# Fitting an antibody to a charged patch on a DUF551 protein

Acidic and basic side chains sit close together on the helices and loops of this site. A binder has to offer each a suitable partner, and pay for the water it displaces, without crowding like charges. The target is a DUF551 domain-containing protein from Pseudomonadota, and the binder is an antibody Fv.

Target sequence: MITTWRKEITYALKENGETWDDVIACTLSPKQWDIEFDDGYGTSCGKAFTAWTKYHVYFPAVYDGSEWVESVPRNPCDVAKEHVGGQ

Starting Fv: VH: EVQLQQSGVELVRAGSSVKMSCKASGYTVTDRRMNWVKQRPGQGLEWIGYNYPRLGEITYNEKFKGKTTLTVDKSSNTAYMQLRSLTSEDSAVYFCARLFSNKDNLYFDYWGQGTTLTVSS VL: DIQMTQIPSSLSASLGDRVSISCRASQDINGDVNWYQQKPDGTIKLLIYFTSKLQSGVPSRFSGSGSGTDYSLTISNLEQEDIATYFCQQDYDYPYTFGGGTKLEIK

Structure prediction before any mutation:
């Protein structure tokens, strides 16, 4: 499937109740987040990146050929977190 | 082979609207970004924006936001640009151009032949 | 907006010459420069992308170089078919912007 990091980051932001207006910094330039990539065989990975808001850090993840954007809280905390994505 | 065939010369009155076409062949028009570029006589090129239906994206140069509407018809494999509230400043040649993307690269790899628009008062 | 300052605006040279066209960006654009040729009949084609990569079907006498803010297109061994206007273009950030163009004539 053809996608871009702009699309995938947008989705991850929405899941955290955030928007691009909340993004403080991203290691991708506007060109780079609009580079198309296919999550099919032999073309699997988009460019590595980090983006962050006041509350979250966003980064690329991959499992079994599928790529997406995951996030973690920006601030360290003592509270144990549940697994993400599994049940 | 990829080809972009644009609609013919347009002569229109100021204050009206015009809709130009860019028919793609050799690929599916919804699979790539279709861009539009303005060239006034004896002047350089100005990027207007693109439509990319596969990802649901339309991006405009702020200068042309409100003046321009970009659409695509998948069934005829044709991209369209509508310009509204025409003035003499809109008289120009307008190109459609396909934006190709691969790893680390973006570029306009195929261009239409241009549509000449003349706005009369 | 990123300004692309292209010099010279026009250029006259002889067959077989080597010429260079300069393009300066108003900020560092990390090599995100493409070069286009517009023939006298108005048709446009891509020559060079990402500073120095030659598009398929373009003669090797065309080359690109540069970094940071300063980029150039070089045409060696000029031929009659090289009569055209040449444009640089940045794709680092929106809006995409073009240089003012260089009209090349051959004596």
């Amino acid at each position: 499937m053809i996608t871009t990091w702009r699309k995938e980051i947008t989705y991850a932001l929405k899941e955290n109740g955030e928007t691009w207006d909340d993004v403080i910094a991203c290691t991708l330039s506007p060109k780079q987040w609009d580079i198309e990539f296919d999550d099919g065989y032999g073309t699997s990975c988009g460019k590595a990146f980090t983006a962050w808001t006041k509350y979250h850090v966003y980064f690329p993840a991959v499992y079994d050929g599928s790529e997406w954007v995951e996030s973690v809280p920006r601030n360290p905390c003592d509270v144990a977190k549940e697994h993400v994505g599994g049940q | 082979e990829v080809q972009l065939q644009q609609s013919g010369v347009e002569l229109v009155r100021a204050g009206s609207s015009v809709k130009m076409s860019c028919k793609a062949s050799g690929y599916t028009v919804t699979d790539r970004r279709m861009n539009w570029v303005k060239q006034r006589p004896g002047q350089g090129l100005e990027w207007i924006g693109y439509n990319y239906p596969r990802l649901g994206e339309i991006t405009y140069n702020e200068k042309f936001k409100g003046k321009t509407t970009l659409t695509v018809d998948k069934s005829s494999n044709t991209a369209y640009m509508q310009l509204r509230s025409l003035t003499s400043e809109d008289s120009a040649v307008y190109f459609c151009a396909r934006l190709f993307s691969n790893k680390d690269n973006l570029y306009f790899d195929y261009w239409g032949q241009g549509t000449t628009l003349t706005v009369s008062s | 907006d990123i300004q692309m300052t292209q010099i010279p605006s026009s250029l006259s040279a002889s067959l077989g010459d080597r010429v260079s066209i300069s393009c300066r960006a108003s900020q560092d654009i990390n090599g995100d420069v493409n070069w286009y040729q517009q023939k006298p009949d108005g048709t446009i084609k891509l020559l060079i992308y990402f500073t120095s990569k030659l598009q398929s079907g373009v003669p090797s006498r065309f080359s690109g170089s540069g970094s940071g803010t300063d980029y150039s297109l070089t045409i060696s061994n000029l031929e009659q078919e090289d009569i055209a206007t040449y444009f640089c273009q940045q794709d680092y950030d929106y809006p995409y912007t073009f240089g003012g163009g260089t009209k090349l004539e051959i004596k």

All structures and binding effects here are computed, and experiments would be needed to confirm them. Numbering is sequential along each chain. Antibody residues are marked heavy-chain or light-chain, and each design is compared with the working design, the best so far.

## Design 1: light-chain N30Q and Y94S

Light-chain N30 has no steady contact, while Y94 hydrogen-bonds to target D34. What follows from lengthening the first and shrinking the second?

Prediction: Computed binding goes up, and this becomes the working design. Q30 grazes target S29, and S94 makes no lasting contact. Heavy-chain D104 gains a salt bridge to target K47, and heavy-chain E57 no longer crowds the like-charged target D34. These shifts may outweigh the lost hydrogen bond and some lost packing.

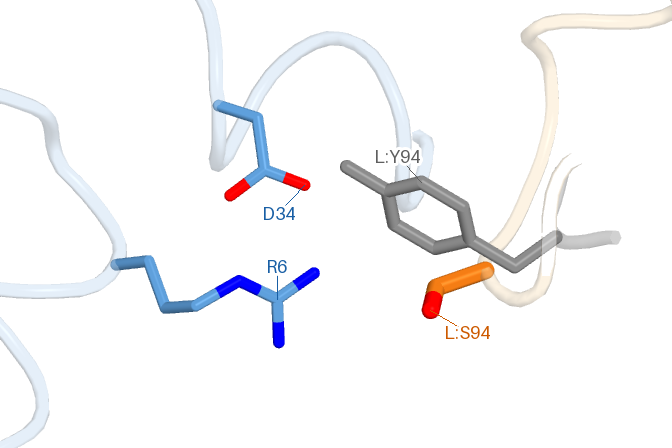
Light-chain Y94S near target R6 and D34, with the old side chain gray, the new one orange and target residues blue. These views use one predicted model apiece and draw its polar contacts as dashes; the text goes by what most predictions agree on, which may be fewer bonds.

## Design 2: heavy-chain R54V, light-chain D32W and D93Y

Heavy-chain R54 packs against target I2. Light-chain D32 forms a salt bridge with target K31, and D93 rests on target P30. How do three uncharged replacements fare?

Prediction: Computed binding drops sharply, and no reliable pose emerges. Tryptophan cannot balance the lysine's charge, which is one plausible cause.

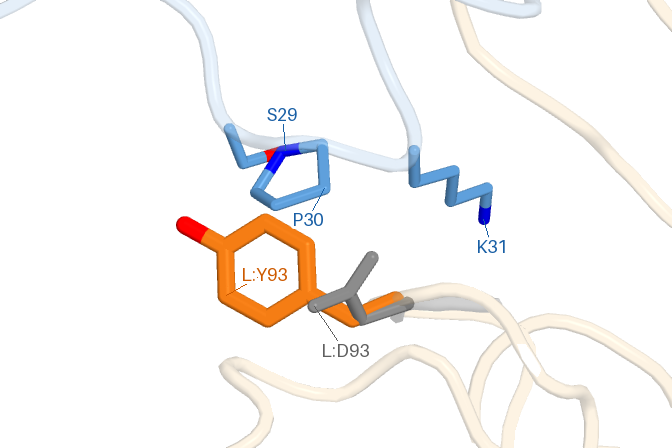
Light-chain D93Y overlaid on the earlier pose, beside target S29, P30 and K31.

## Design 3: heavy-chain R33Y, D104E and N105K

Heavy-chain R33 bonds to the backbone of target D34 and pairs with target E36. Heavy-chain D104 holds target K31 through a backbone hydrogen bond and pairs with K47, while N105 brushes target K31 and I35. What do these replacements do?

Prediction: They are expected to reduce affinity greatly, leaving the placement uncertain. Tyrosine removes a counter-charge for target E36, and the added lysine may repel target K31.

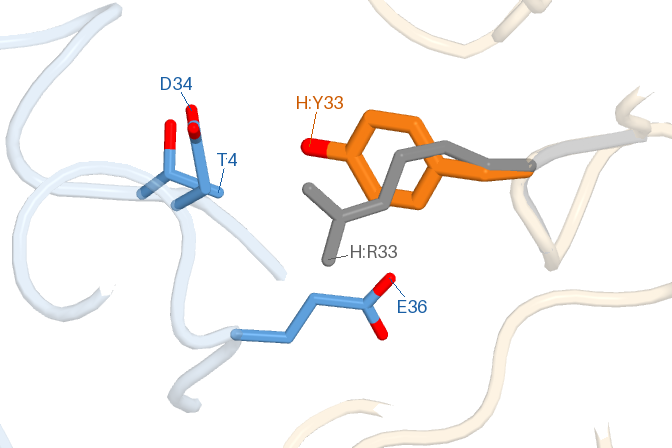
Heavy-chain R33Y superposed on the earlier pose, near target T4, D34 and E36.

## Design 4: heavy-chain L55I and S101F

Heavy-chain L55 packs against target T3 and K7. Heavy-chain S101 lies against target E36 and hydrogen-bonds to its backbone. What happens with different branching at one and a ring at the other?

Prediction: The pair is predicted to destabilize the complex severely. There is no dependable pose to inspect, but phenylalanine may be too large so near the target's backbone.

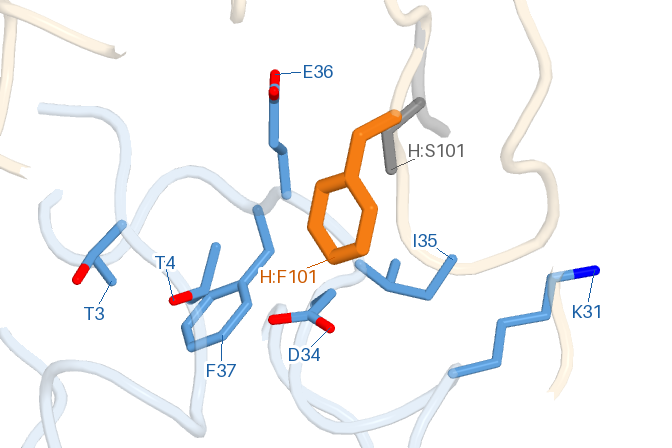
Heavy-chain S101F placed on the earlier pose, with nearby target residues including D34, I35 and E36.

## Design 5: heavy-chain Y50W, R54Y and L106R

Heavy-chain Y50 has no steady contact in the working design, R54 touches target I2, and L106 packs against target K31. How does the site respond to two new aromatics and an arginine?

Prediction: Predicted affinity is much lower, with no trustworthy binding geometry. Arginine beside target K31 could introduce repulsion, though either ring may contribute.

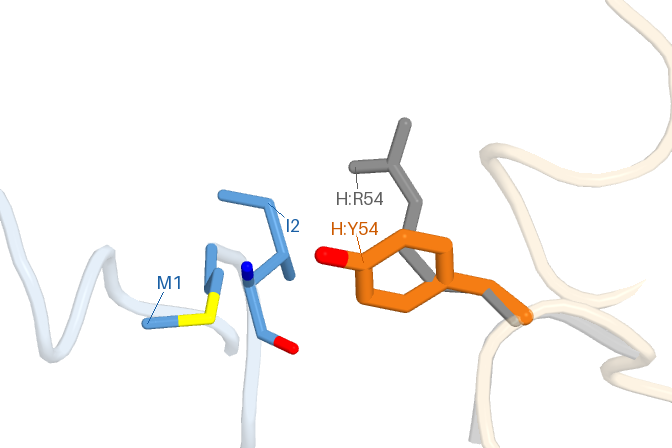
Heavy-chain R54Y overlaid on the earlier pose, next to target M1 and I2.

## Design 6: heavy-chain S101G and D104Y, light-chain Y92F

Heavy-chain S101 contacts target E36, and D104 links target K31 and K47. Light-chain Y92 covers target S29 and P30 and bonds backbone to backbone with K31. What is the effect of replacing all three?

Prediction: Computed binding goes down steeply, and the Fv finds no convincing position. Losing the charge that faces target K47 may matter, as may glycine's loosening of the loop.

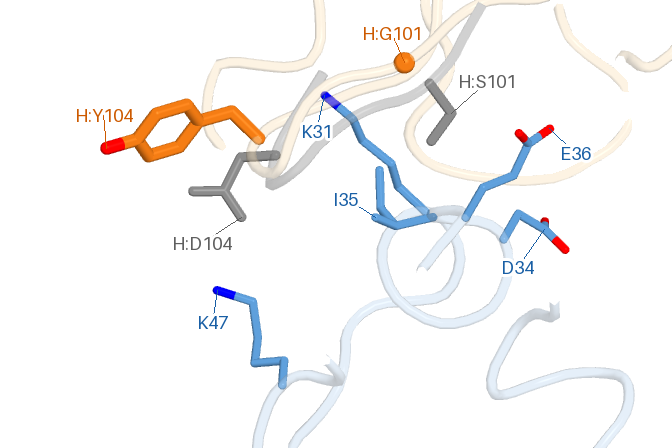
Heavy-chain D104Y and S101G mapped onto the earlier pose, near target K31, E36 and K47.

## Design 7: heavy-chain L106A, light-chain Y92R and Y96N

Heavy-chain L106 and light-chain Y92 both contact target K31, and light-chain Y96 just reaches target D34. What comes of exchanging these bulky residues?

Prediction: A large fall in affinity is expected, and the pose is unresolved. The replacements probably strip packing surface while adding positive charge near the target lysine.

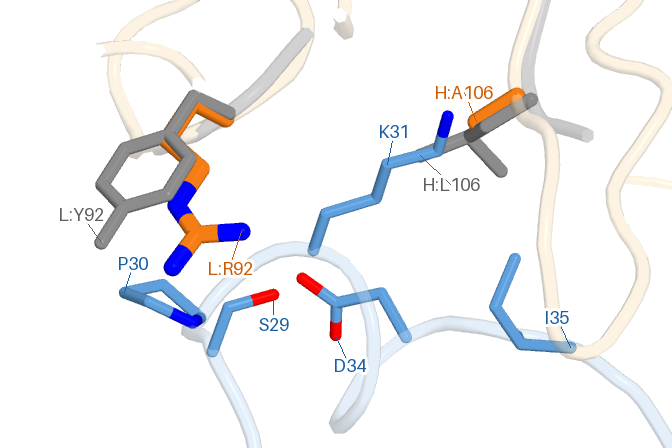
Light-chain Y92R and heavy-chain L106A set on the earlier pose, around target P30, K31 and I35.

## Design 8: heavy-chain R54T and L106E, light-chain D91N

Heavy-chain R54 touches target I2. Heavy-chain L106 packs on target K31, which also forms a salt bridge with light-chain D91. How does moving the acid between chains work out alongside a shorter residue at 54?

Prediction: The complex is predicted to be strongly destabilized, with no clear arrangement. A relocated carboxylate may not reproduce the original geometry, and glutamate is a poor substitute for leucine's nonpolar surface.

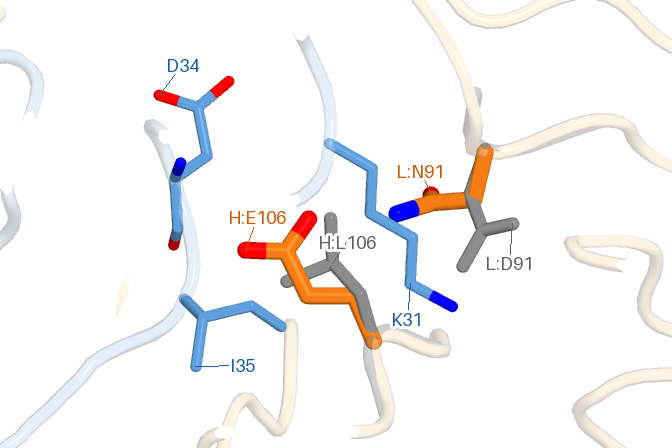
Heavy-chain L106E and light-chain D91N superposed on the earlier pose, by target K31, D34 and I35.

## Design 9: heavy-chain Y52F, S101A and D104E

Heavy-chain Y52 and S101 pack against target E36, with S101 also bonding to its backbone. Heavy-chain D104 engages target K31 and K47. What do three conservative replacements change?

Prediction: Computed binding is about the same, so the working design stays. F52 and A101 retain the packing, and A101 bonds to target E36 through its own backbone, suggesting that the serine hydroxyl is dispensable. E104 keeps the bond to target K31 but loses the K47 salt bridge.

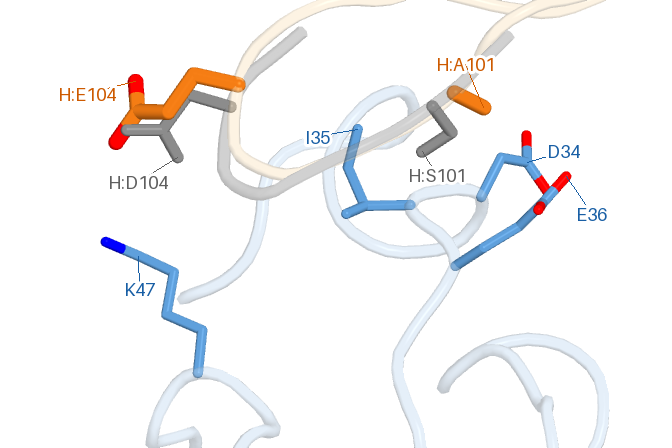
Heavy-chain S101A and D104E beside target D34, I35, E36 and K47.

## Design 10: light-chain Y92T and D93Y

Light-chain Y92 lies over target S29 and P30, and D93 also touches P30. What if the tyrosine ring moves along by one position?

Prediction: Predicted affinity is far lower, and the docking is unreliable. Threonine offers less packing surface, and a ring next door may be unable to compensate.

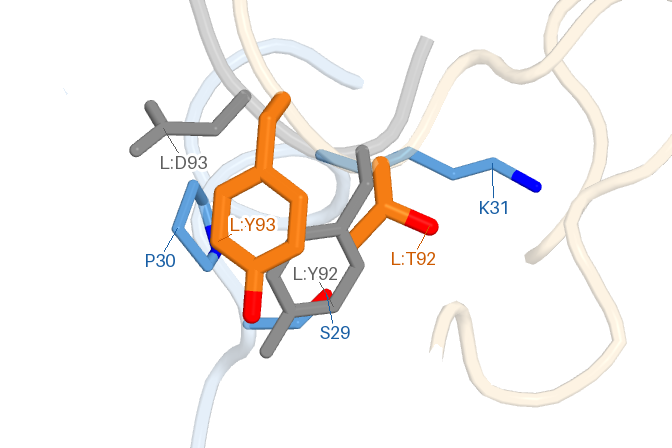
Light-chain Y92T and D93Y with target S29, P30 and K31.

## Design 11: heavy-chain R54V and light-chain D91Y

Heavy-chain R54 contacts target I2, and light-chain D91 pairs with target K31. How do valine and tyrosine compare?

Prediction: They are expected to reduce affinity substantially, and no pose is well supported. As in design 8, removing a partner of target K31 is a likely cause, but both designs also replace heavy-chain R54.

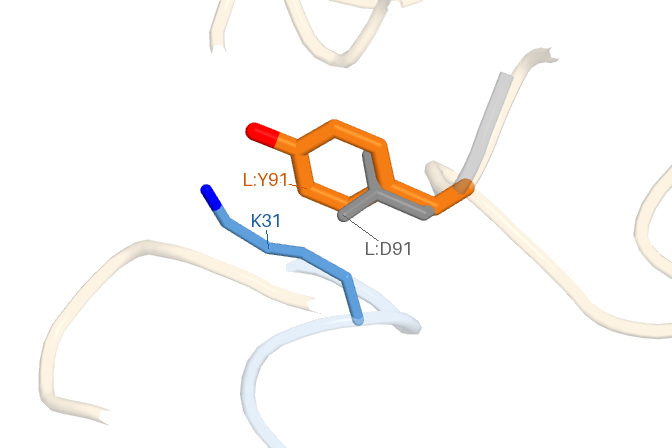
Light-chain D91Y beside target K31.

## Design 12: heavy-chain S101A and N102R, light-chain S94R

Heavy-chain S101 contacts target E36, N102 skims target I35, and light-chain S94 has no steady partner. What do an alanine and two arginines bring?

Prediction: The set is predicted to stabilize the complex and is carried forward. A101 bonds to the backbone of target E36, and R102 adds packing and a salt bridge to that residue. Light-chain R94 packs against target R6 despite their like charges. Heavy-chain L106 regains target I35, while E57 again approaches target D34. The new salt bridge may drive the gain, though no replacement is tested alone.

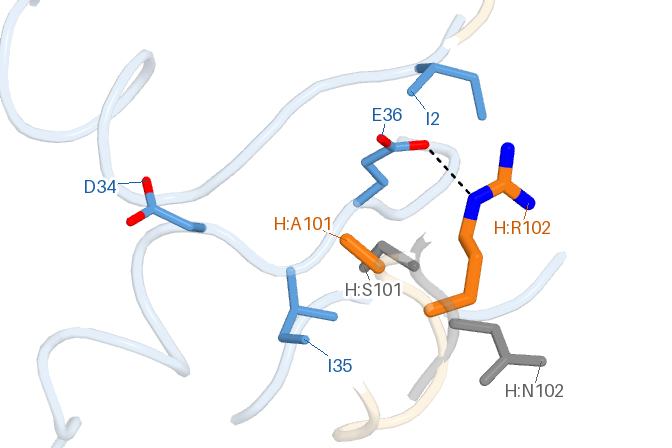
Heavy-chain S101A and N102R near target I2, D34, I35 and E36.

## Design 13: heavy-chain L55Y and A101I

Heavy-chain L55 rests against target T3 and K7, and A101 against target E36. What does added bulk do here?

Prediction: Computed binding goes down markedly, without a credible pose. Position 101 may have room only for a small side chain, although here and in design 4 position 55 changes too.

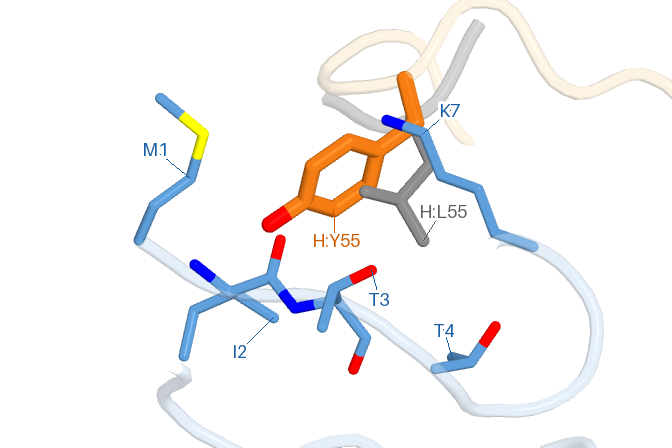
Heavy-chain L55Y overlaid on the earlier pose, with target neighbors including T3 and K7.

## Design 14: heavy-chain L106M, light-chain Y92F and R94F

Heavy-chain L106 packs on target K31 and I35, light-chain Y92 on target S29 and P30, and light-chain R94 on target R6. How do three nonpolar replacements behave?

Prediction: Affinity is expected to be much lower, and the orientation is undetermined. Even modest changes around target K31 may disturb the fit, but the contacts do not identify a cause.

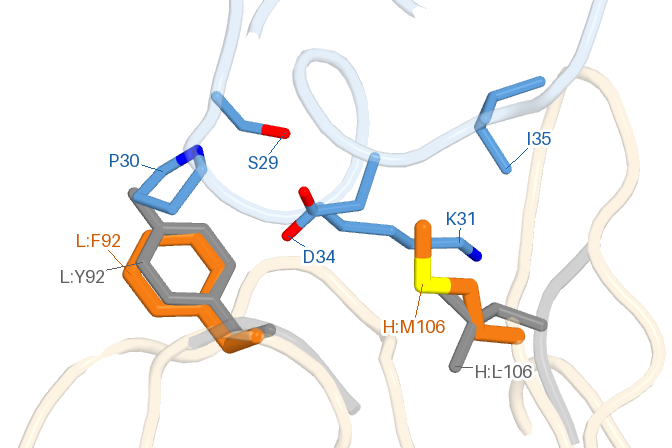
Heavy-chain L106M and light-chain Y92F placed on the earlier pose, near target P30, K31 and I35.

## Design 15: heavy-chain R32N and Y50H, light-chain G31T

Heavy-chain R32 and Y50 initially touched target E36 and R6, respectively, but now, like light-chain G31, have no steady contact. Does replacing them matter?

Prediction: Predicted affinity is higher, and this becomes the working design. None of the new residues gains a steady partner, and heavy-chain L55 loses its packing on target T3. The contacts do not explain the improvement.

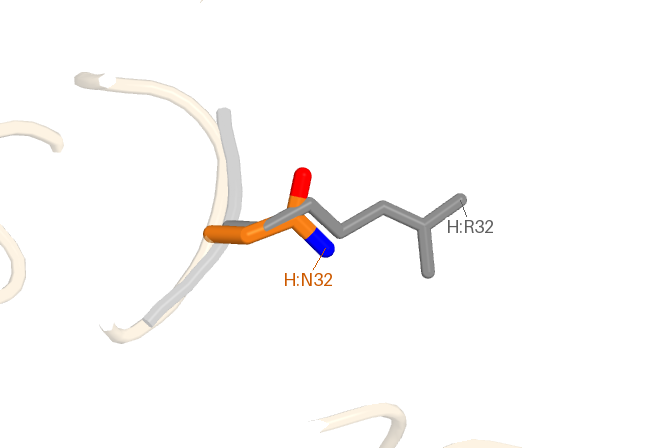
Heavy-chain R32N, with no target residue close enough to show.

## The resulting Fv

Design 15 is the best overall. It carries heavy-chain R32N, Y50H, S101A and N102R, and light-chain N30Q, G31T and Y94R. Its predicted affinity is far higher than at the start, with moderate confidence in the modelled interface.

Final Fv: VH: EVQLQQSGVELVRAGSSVKMSCKASGYTVTDNRMNWVKQRPGQGLEWIGHNYPRLGEITYNEKFKGKTTLTVDKSSNTAYMQLRSLTSEDSAVYFCARLFARKDNLYFDYWGQGTTLTVSS VL: DIQMTQIPSSLSASLGDRVSISCRASQDIQTDVNWYQQKPDGTIKLLIYFTSKLQSGVPSRFSGSGSGTDYSLTISNLEQEDIATYFCQQDYDRPYTFGGGTKLEIK

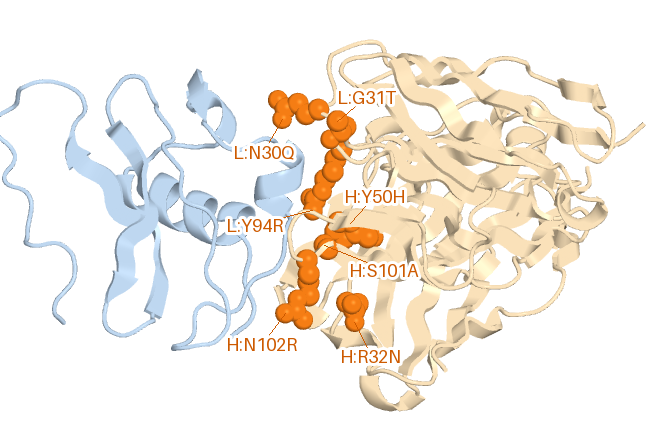
The whole final complex, with the target pale blue, the binder pale orange and side chains that differ from the start as orange spheres.

## What this target wants

The predictions favor acids around the target's lysines: light-chain D32 and D91 for K31, and heavy-chain D104 for K47. Packing comes from heavy-chain L106 on target K31 and I35, light-chain Y92 and D93 on target P30, and heavy-chain R54 on target I2.

For the target's acids, they favor arginines. Heavy-chain R33 pairs with target E36, and in the final model light-chain R94 pairs with target D34, while heavy-chain R102 keeps only its packing on E36. That glutamate also suits an aromatic at heavy-chain 52 and serine or alanine at heavy-chain 101.

The predictions argue against bulk at heavy-chain 101, removing the charged partners of target K31 or E36, and replacing heavy-chain R54, heavy-chain L106 or light-chain Y92. Because every design combines replacements, each of these preferences remains an inference.